# Tuning an antibody against a Halobacteriovorax ferredoxin-type domain

A phenylalanine, set in a loop beside a cysteine, is the landmark of this site on a 2Fe-2S ferredoxin-type domain-containing protein from Halobacteriovorax. The binder is an antibody Fv. All structures and binding effects here come from computation, and none is an experimental result.

Target sequence: MLEVIIFGQASHTQIKKITLKESDLEKTILEFLQENKIPVASSCMGEGICKKCVINENILSCFKLVKDIYNWEKPTIYISYL

Starting antibody: VH: EVQLLESGGGLVQPGGSLRLSCAASGFAFEFVKMSWVRQAPGKGLELVSDIEDKQDNYATYYSDSVKDRFTISRDDSKNTLYLQMNSLRAEDTAVYYCTVGRGTSLIYWGQGTLVTVSS VL: DIQLTQSPSSLSASVGDRVTITCRASQSVLSYSTYLLHWYQQKPGKAPKLLIYRANKLQSGVPSRFSGSGSGTDFTLTISSLQPEDFATYYCQHSYSSPGTFGGGTKVEIK

Predicted starting complex, target first:
């Protein structure tokens, strides 16, 4: 059971810490953030168009899956404008 | 606006070769899995091949029906997906669709390009 | 090899009817707690369009008369009140393994 930290870069704060569930793993990261009430930008509705759902500078959260976080060096999602 | 435009289809003799291209625009091409899906005239859909993005080392997958004859590739600098088709057979006759994967579903589809393998 | 069997292969129904299409997988398509089974609509001469993903999630822009359900190896697509524009062929597809495979399709004709 992996704990994921949501960090707001503009605020310099930890917004939330979320323990992953098996039901999260096949969701997109954007879907996961929205379900956990993280105010992530979503003007393209997860369609990969607007690039507002970019996290960690270079990850398109609307197309990458929550299970991919297990392969990251640390389980932290950085959102530049929060 | 998302656009996928396939090209390179046409009439080819059995044993011949064709290369299909799919020009993409309006989305973050380099971050997504791309696929080819085909449909023989009057028949159902068949997933032909997948290619992952750079983060997954461009890993490729092929259906058994095309393995060792078809090669999927992509050029992220040109936002273009390719399918090299060699040793073509009559059963390869189909409309070939370029598709985009979101997670595990196929969210965007091009209009298709017709390949006809016939004497 | 996961085989997807759709039934019926074709059907005719009237506008306003409730239509149910089934897809049976030869083995599980469950990844963790999520069924990796999707539904597509294809109208004549057009590319397929995603309707339902992960068994029961409605794709953006798809009318709410479409719904998906199922568990284990048995899945259904339901159209609650058939409309003239729903004349099409419907496909299920799994993505549990790569490359995923499609069911044989169900052609829906409106009378």
């Amino acid at each position: 059971m992996l704990e994921v930290i949501i960090f707001g870069q503009a605020s310099h704060t930890q917004i939330k810490k979320i323990t992953l569930k098996e039901s999260d793993l096949e969701k997109t990261i954007l879907e996961f953030l929205q379900e956990n009430k993280i105010p992530v930008a979503s003007s393209c509705m997860g369609e990969g168009i607007c690039k507002k759902c970019v996290i960690n500078e270079n990850i398109l959260s609307c197309f990458k899956l929550v299970k991919d976080i297990y392969n990251w060096e640390k389980p932290t999602i950085y959102i530049s404008y929060l | 606006e998302v656009q996928l435009l396939e090209s390179g289809g046409g009439l080819v003799q059995p044993g011949g070769s064709l290369r299909l291209s799919c020009a993409a625009s309006g989305f973050a091409f380099e971050f997504v899995k791309m696929s080819w899906v085909r449909q023989a005239p009057g028949k159902g859909l068949e997933l032909v091949s997948d290619i992952e993005d750079k983060q997954d080392n461009y890993a490729t997958y092929y259906s058994d029906s095309v393995k060792d004859r078809f090669t999927i590739s992509r050029d992220d600098s040109k936002n273009t997906l390719y399918l090299q088709m060699n040793s073509l057979r009559a059963e390869d006759t189909a409309v070939y669709y370029c598709t985009v994967g979101r997670g595990t579903s196929l969210i965007y589809w091009g209009q298709g390009t017709l390949v006809t393998v016939s004497s | 090899d996961i085989q997807l069997t759709q039934s019926p292969s074709s059907l005719s129904a009237s506008v306003g009817d409730r239509v149910t299409i089934t897809c049976r997988a030869s083995q599980s398509v469950l990844s963790y707690s999520t069924y990796l089974l999707h539904w597509y609509q294809q109208k004549p001469g057009k590319a397929p369009k995603l309707l339902i993903y992960r068994a029961n999630k409605l794709q953006s822009g798809v009318p709410s008369r479409f719904s998906g359900s199922g568990s284990g190896t048995d899945f259904t697509l339901t159209i609650s009140s058939l409309q003239p524009e729903d004349f099409a062929t419907y496909y299920c597809q799994h993505s549990y393994s790569s490359p995923g495979t499609f069911g044989g399709g169900t052609k829906v004709e409106i009378k």

Residues are numbered sequentially along each chain, without an antibody numbering scheme. The phenylalanine is target F63, and heavy-chain V32, R102 and I107 start out gathered around it. The light chain meets the target from E22 to E31. Each design is built on the running best and compared with it.

## Heavy-chain D56Y and light-chain R54Y

What happens when tyrosines replace two charged residues? The design is a poorer predicted binder and is set aside. Heavy-chain Y56 rests against target K64, which the aspartate only grazed, but light-chain Y54 cannot keep the arginine's salt bridge to target E31. That lost charge pair is a plausible cause.

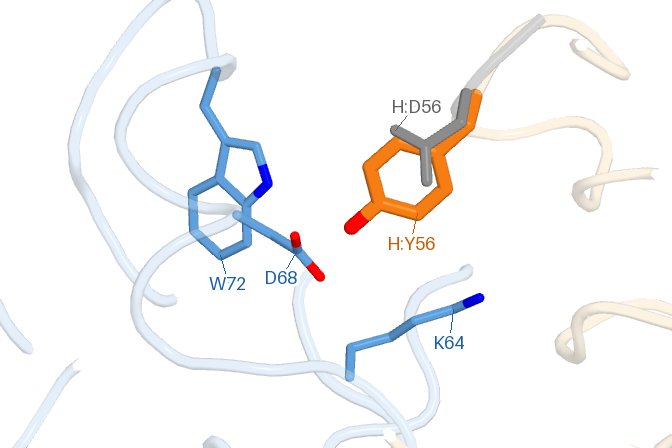
Heavy-chain D56Y near target K64, D68 and W72, with the old binder laid onto the new pose, the old side chain gray, the new one orange and target residues blue. Dashes in these pictures mark polar contacts in a single prediction; the text goes by what most predictions agree on, which may be fewer bonds.

## Light-chain S31Y and L36A

Can CDR-L1 take one larger and one smaller side chain? The pair is predicted to be severely damaging. Both original residues touched target E26, with S31 hydrogen-bonding to it. The mutant cannot be placed reliably, so neither mutation can be singled out.

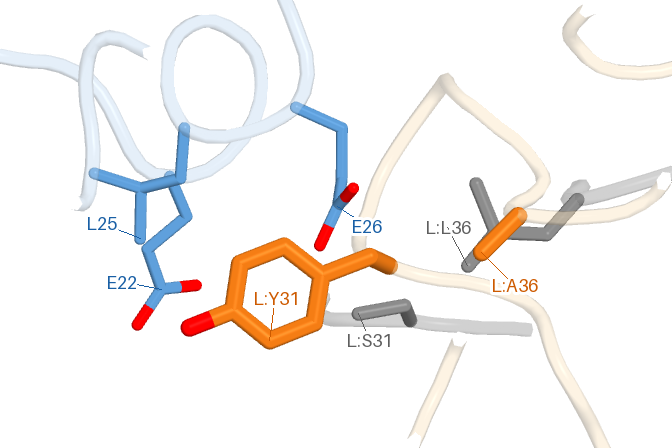
Light-chain S31Y and L36A with target E22, L25 and E26.

## Heavy-chain A28I and light-chain S33L

What if two small residues become larger and hydrophobic? The design scores above the start and becomes the running best. Heavy-chain I28 keeps the backbone hydrogen bond to target G48 and the contact with K51. Light-chain L33 reaches target E22 as well as S23, while heavy-chain V100 joins the group around F63. Covering more surface may explain the gain.

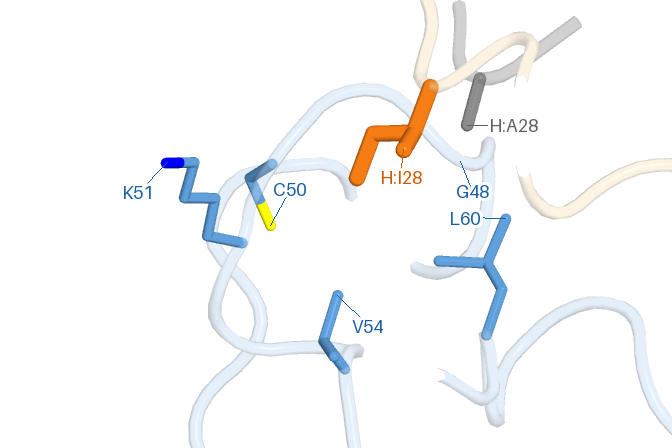
Heavy-chain A28I among target G48, C50, K51, V54 and L60.

## Heavy-chain F27Y and light-chain Y32E

How do an extra hydroxyl and a new acid fare? They are predicted to destabilize the complex greatly, leaving no trustworthy pose. Heavy-chain F27 only brushed target G48 and I49, whereas light-chain Y32 lay across target E22, L25 and E26. A glutamate there would probably be repelled by the acidic pair.

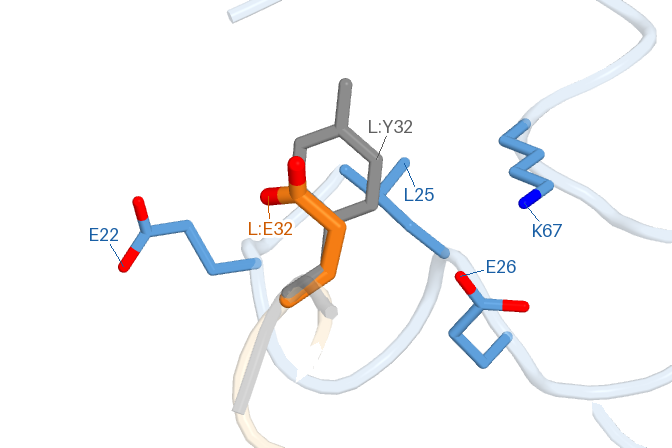
Light-chain Y32E with target E22, L25, E26 and K67.

## Heavy-chain F31L and G101T

What comes of leucine in CDR-H1 and threonine in CDR-H3? The result is a better predicted binder, and both mutations are carried forward. L31 touches target L60 in addition to V54 and N58, suggesting that an aliphatic chain suits this partly hydrophobic patch. T101, like the glycine, only skims target F63, though it may still contribute.

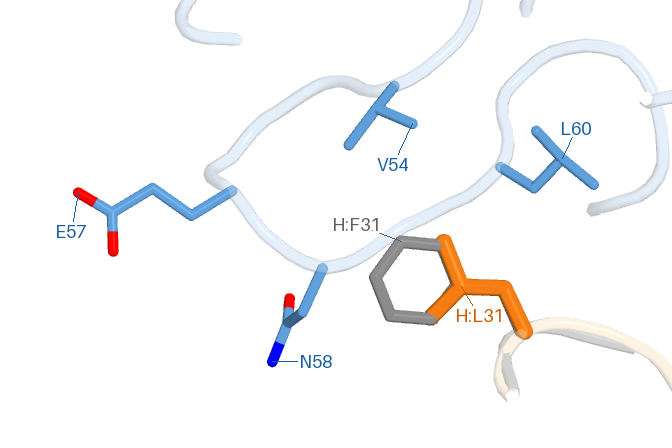
Heavy-chain F31L beside target V54, E57, N58 and L60.

## Heavy-chain L31D and light-chain S60A

Do aspartate and alanine suit these positions? The design scores far below the running best. Heavy-chain D31 loses the leucine's close contacts with target V54, N58 and L60, and the backbone bond from heavy-chain I28 to target G48 disappears. Light-chain A60 picks up target M45. A carboxylate facing hydrophobic residues is the likelier problem.

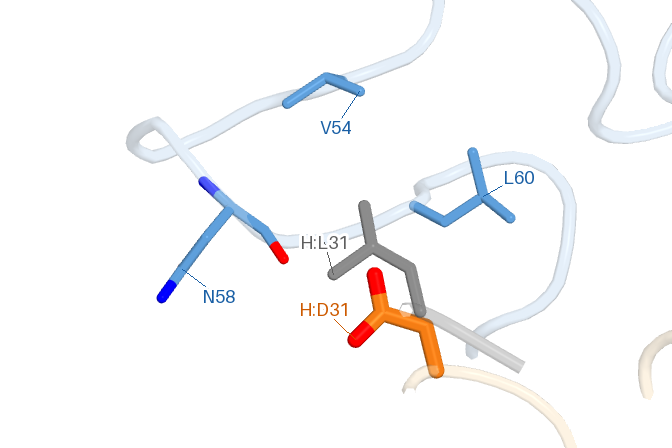
Heavy-chain L31D with target V54, N58 and L60.

## Heavy-chain G26K and light-chain T34S

Does adding a lysine and trimming a threonine matter? Both are predicted to be tolerated, with no real change, and the running best stands. Heavy-chain position 26 remains at the fringe of target I49. Light-chain S34 still meets target E26, so the threonine's methyl seems dispensable.

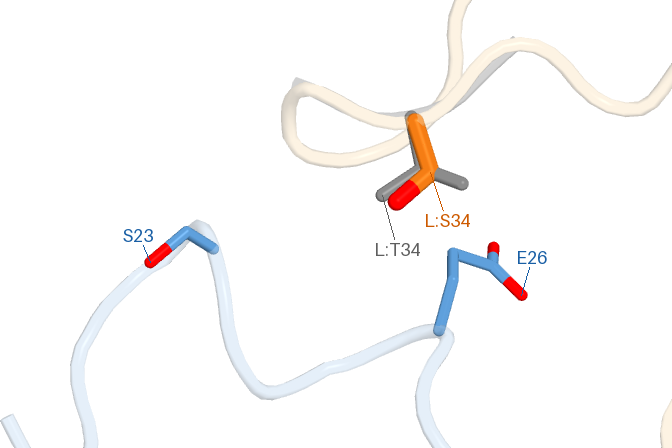
Light-chain T34S next to target S23 and E26.

## Heavy-chain R102N and Y108F

What if CDR-H3 gives up a charge and a hydroxyl? This design is a poorer predicted binder. N102 still lies against target F63. F108 touches target E47 but lacks the tyrosine's hydrogen bond to its backbone. Either the missing bond or the missing charge could be responsible.

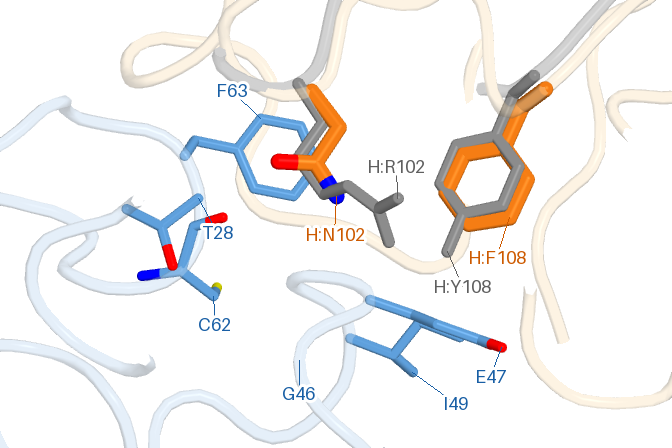
Heavy-chain R102N and Y108F with target T28, G46, E47, I49, C62 and F63.

## Heavy-chain R102I and light-chain T34N

How do isoleucine and asparagine do here? Together they are predicted to be highly damaging. Heavy-chain I102 keeps contact with target F63, and light-chain N34 adds a hydrogen bond to the backbone of target S23. However, heavy-chain I28 loses its bond to target G48 and L31 leaves N58, suggesting a disturbed heavy-chain fit.

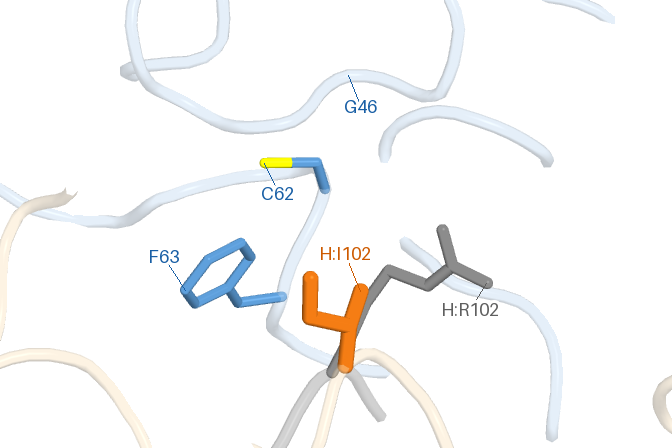
Heavy-chain R102I beside target G46, C62 and F63.

## Heavy-chain L31M and light-chain Y96L

What follows from methionine in CDR-H1 and leucine in CDR-L3? They are predicted to stabilize the complex, and this becomes the running best. Heavy-chain M31 meets the same target residues, V54, N58 and L60, and its flexible chain may fit them more closely. Light-chain position 96 has no lasting target contact before or after, so the contacts leave the credit unsettled.

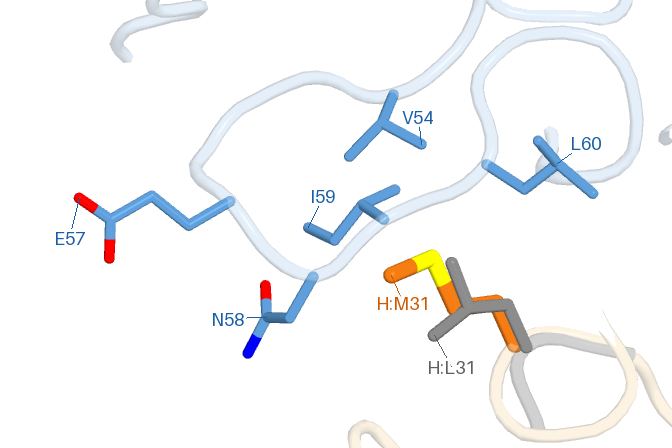
Heavy-chain L31M among target V54, E57, N58, I59 and L60.

## Light-chain L33I and R54F

Can the light chain take a leucine isomer and an aromatic ring? The design scores well below the running best. I33 keeps target S23 but loses E22, and F54 gives up the salt bridge to target E31. As with R54Y, losing this bridge accompanies a setback, which suggests that the arginine matters.

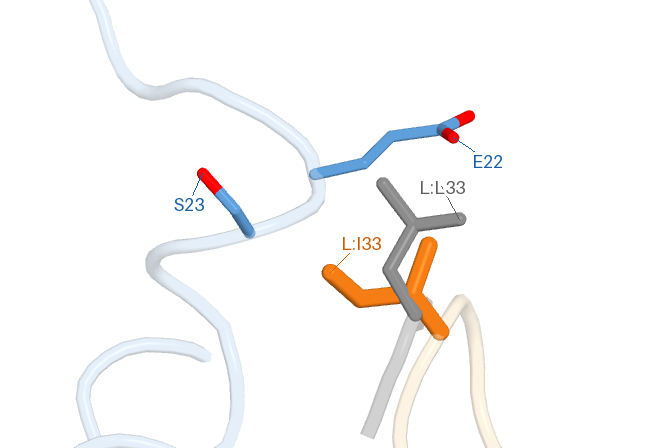
Light-chain L33I near target E22 and S23.

## Heavy-chain I107L and light-chain S98N

What do two modest swaps in the CDR3 loops achieve? Predicted binding is essentially unchanged, and neither is kept. Heavy-chain L107 sits against target F63 as the isoleucine did, so either hydrophobic shape seems to serve. Light-chain position 98 still makes no consistent target contact.

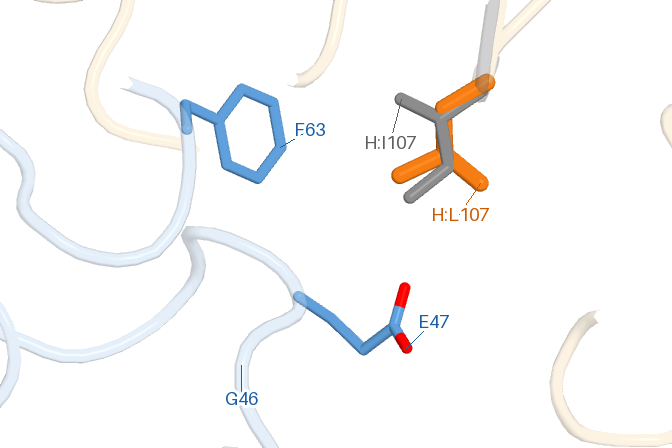
Heavy-chain I107L with target G46, E47 and F63.

## Heavy-chain I28L and R102K

Are leucine and lysine fair substitutes? The design scores level with the running best, which stays. L28 drops the contact with target K51 but preserves the backbone bond to G48. K102 retains both a positive charge and contact with target F63, and it hydrogen-bonds to the backbone of target G46.

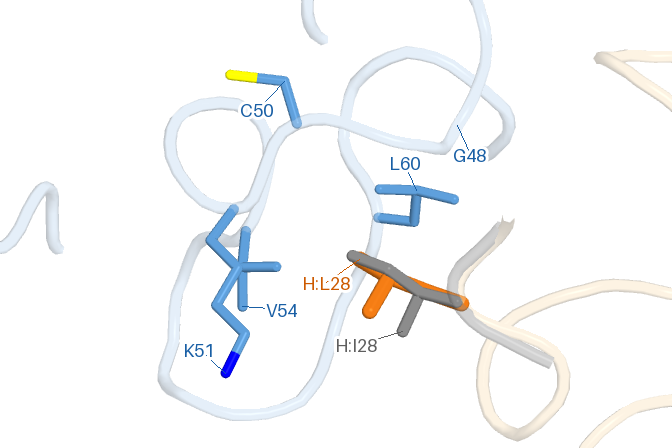
Heavy-chain I28L among target G48, C50, K51, V54 and L60.

## Heavy-chain I28V and R102E

What about a smaller branch and a reversed charge? These are predicted to destabilize the complex sharply. V28 touches target L60 but loses G48 and K51. E102 stays on target F63, yet I107 leaves that ring and Y108 loses its bond to target E47. An acid may sit badly near the backbone carbonyls here.

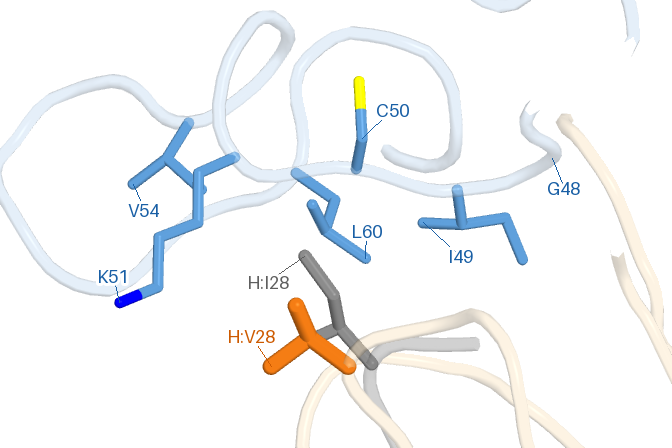
Heavy-chain I28V with target G48, I49, C50, K51, V54 and L60.

## Heavy-chain I28V and D56Y

How does the same valine fare with a tyrosine in CDR-H2? The pair is predicted to be tolerated, without gain, and is not adopted. V28 now keeps target G48 and K51, pointing to R102E as the previous design's problem. Y56 trades the salt bridge that D56 by now makes with target K64 for packing there and a hydrogen bond to target D68, while heavy-chain E52 pairs with K64. This also casts suspicion on light-chain R54Y in the first design.

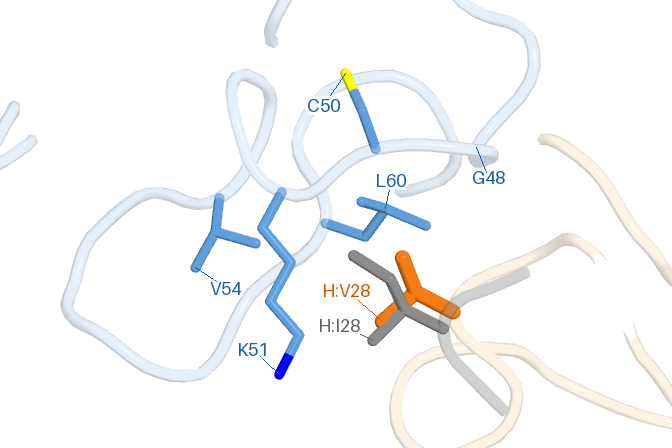
Heavy-chain I28V alongside target G48, C50, K51, V54 and L60.

## Heavy-chain R102Y and light-chain S60Y

What does a new tyrosine on each chain do? It makes a much poorer predicted binder. Heavy-chain Y102 touches target C62 as well as F63, and light-chain Y60 reaches target M45. But heavy-chain G103 loses its backbone hydrogen bond to F63 and I107 loses the ring, so added bulk may displace CDR-H3.

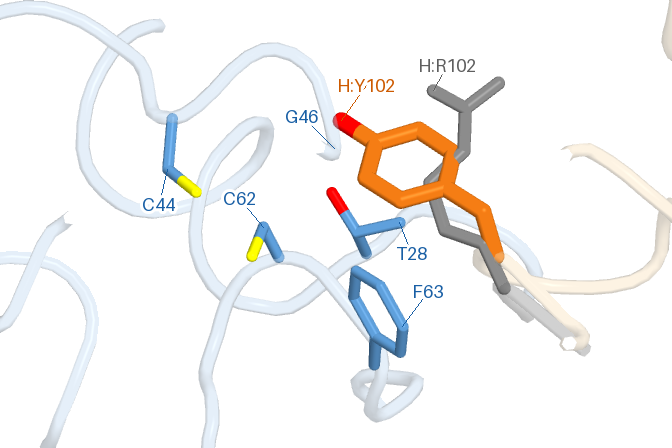
Heavy-chain R102Y with target T28, C44, G46, C62 and F63.

## Heavy-chain M31E and Y108G

Can glutamate and glycine stand in here? The design falls far below the running best. E31 abandons target V54, N58 and L60 for a salt bridge with K64, and G108 cannot supply the bond to target E47. As with L31D, the bond from I28 to target G48 also goes, suggesting that an acid at position 31 unsettles CDR-H1.

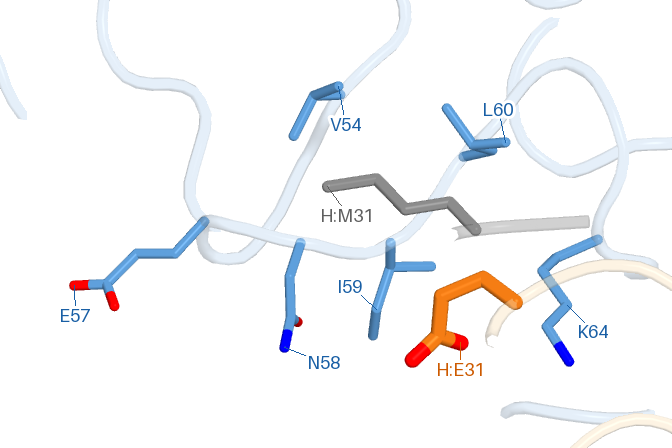
Heavy-chain M31E near target V54, E57, N58, I59, L60 and K64.

## Heavy-chain T101E and R102Q

How does CDR-H3 respond to an acid beside an amide? The combination is predicted to be damaging. E101 remains marginal to target F63. Q102 keeps the ring contact and adds hydrogen bonds to the backbone of target G46 and C62, but these apparently cannot offset making the loop more negative.

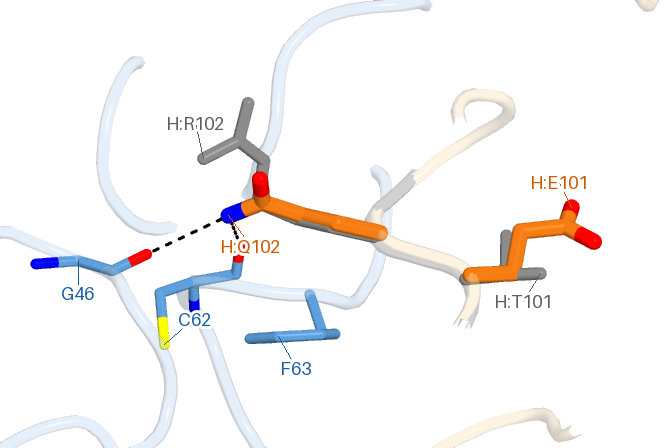
Heavy-chain R102Q and T101E with target G46, C62 and F63.

## What the target wants

The overall best carries heavy-chain A28I, F31M and G101T with light-chain S33L and Y96L. It is a far better predicted binder than the start, and its interface is modelled with confidence.

Final antibody: VH: EVQLLESGGGLVQPGGSLRLSCAASGFIFEMVKMSWVRQAPGKGLELVSDIEDKQDNYATYYSDSVKDRFTISRDDSKNTLYLQMNSLRAEDTAVYYCTVTRGTSLIYWGQGTLVTVSS VL: DIQLTQSPSSLSASVGDRVTITCRASQSVLSYLTYLLHWYQQKPGKAPKLLIYRANKLQSGVPSRFSGSGSGTDFTLTISSLQPEDFATYYCQHSLSSPGTFGGGTKVEIK

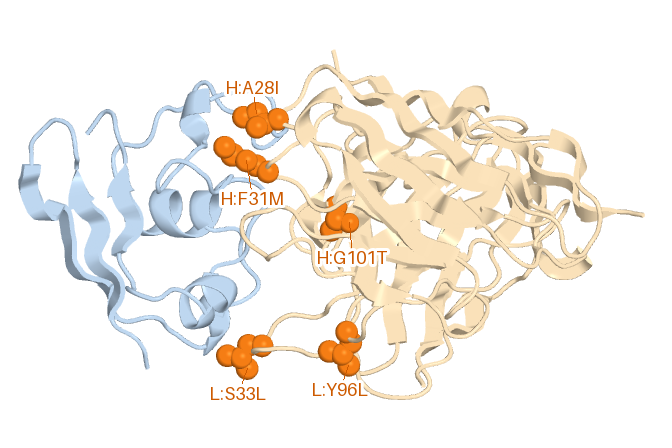
The whole final complex, with the target pale blue, the binder pale orange and side chains that differ from the start as orange spheres.

Since mutations came in pairs, individual preferences are inferences. On the heavy chain, the predictions favor surrounding target F63 with V32, V100 and isoleucine or leucine at 107, with G103 bonded to its backbone. Position 102 appears to need arginine or lysine, as every design without that positive charge scores lower. Position 31 does best with methionine or leucine against target V54, N58 and L60. Position 28 accepts isoleucine, leucine or valine while its backbone holds target G48. Y108 supplies a hydroxyl for the backbone of target E47, and acidic CDR-H2 residues meet target K64.

On the light chain, the predictions favor keeping S31, Y32, L33 and L36 along target E22 to E26, and R54 paired with target E31.

They argue against acids at heavy-chain 31 and 102 or light-chain 32, aromatic replacements for light-chain R54, and new contacts gained at the cost of the backbone bonds to target G48 and F63.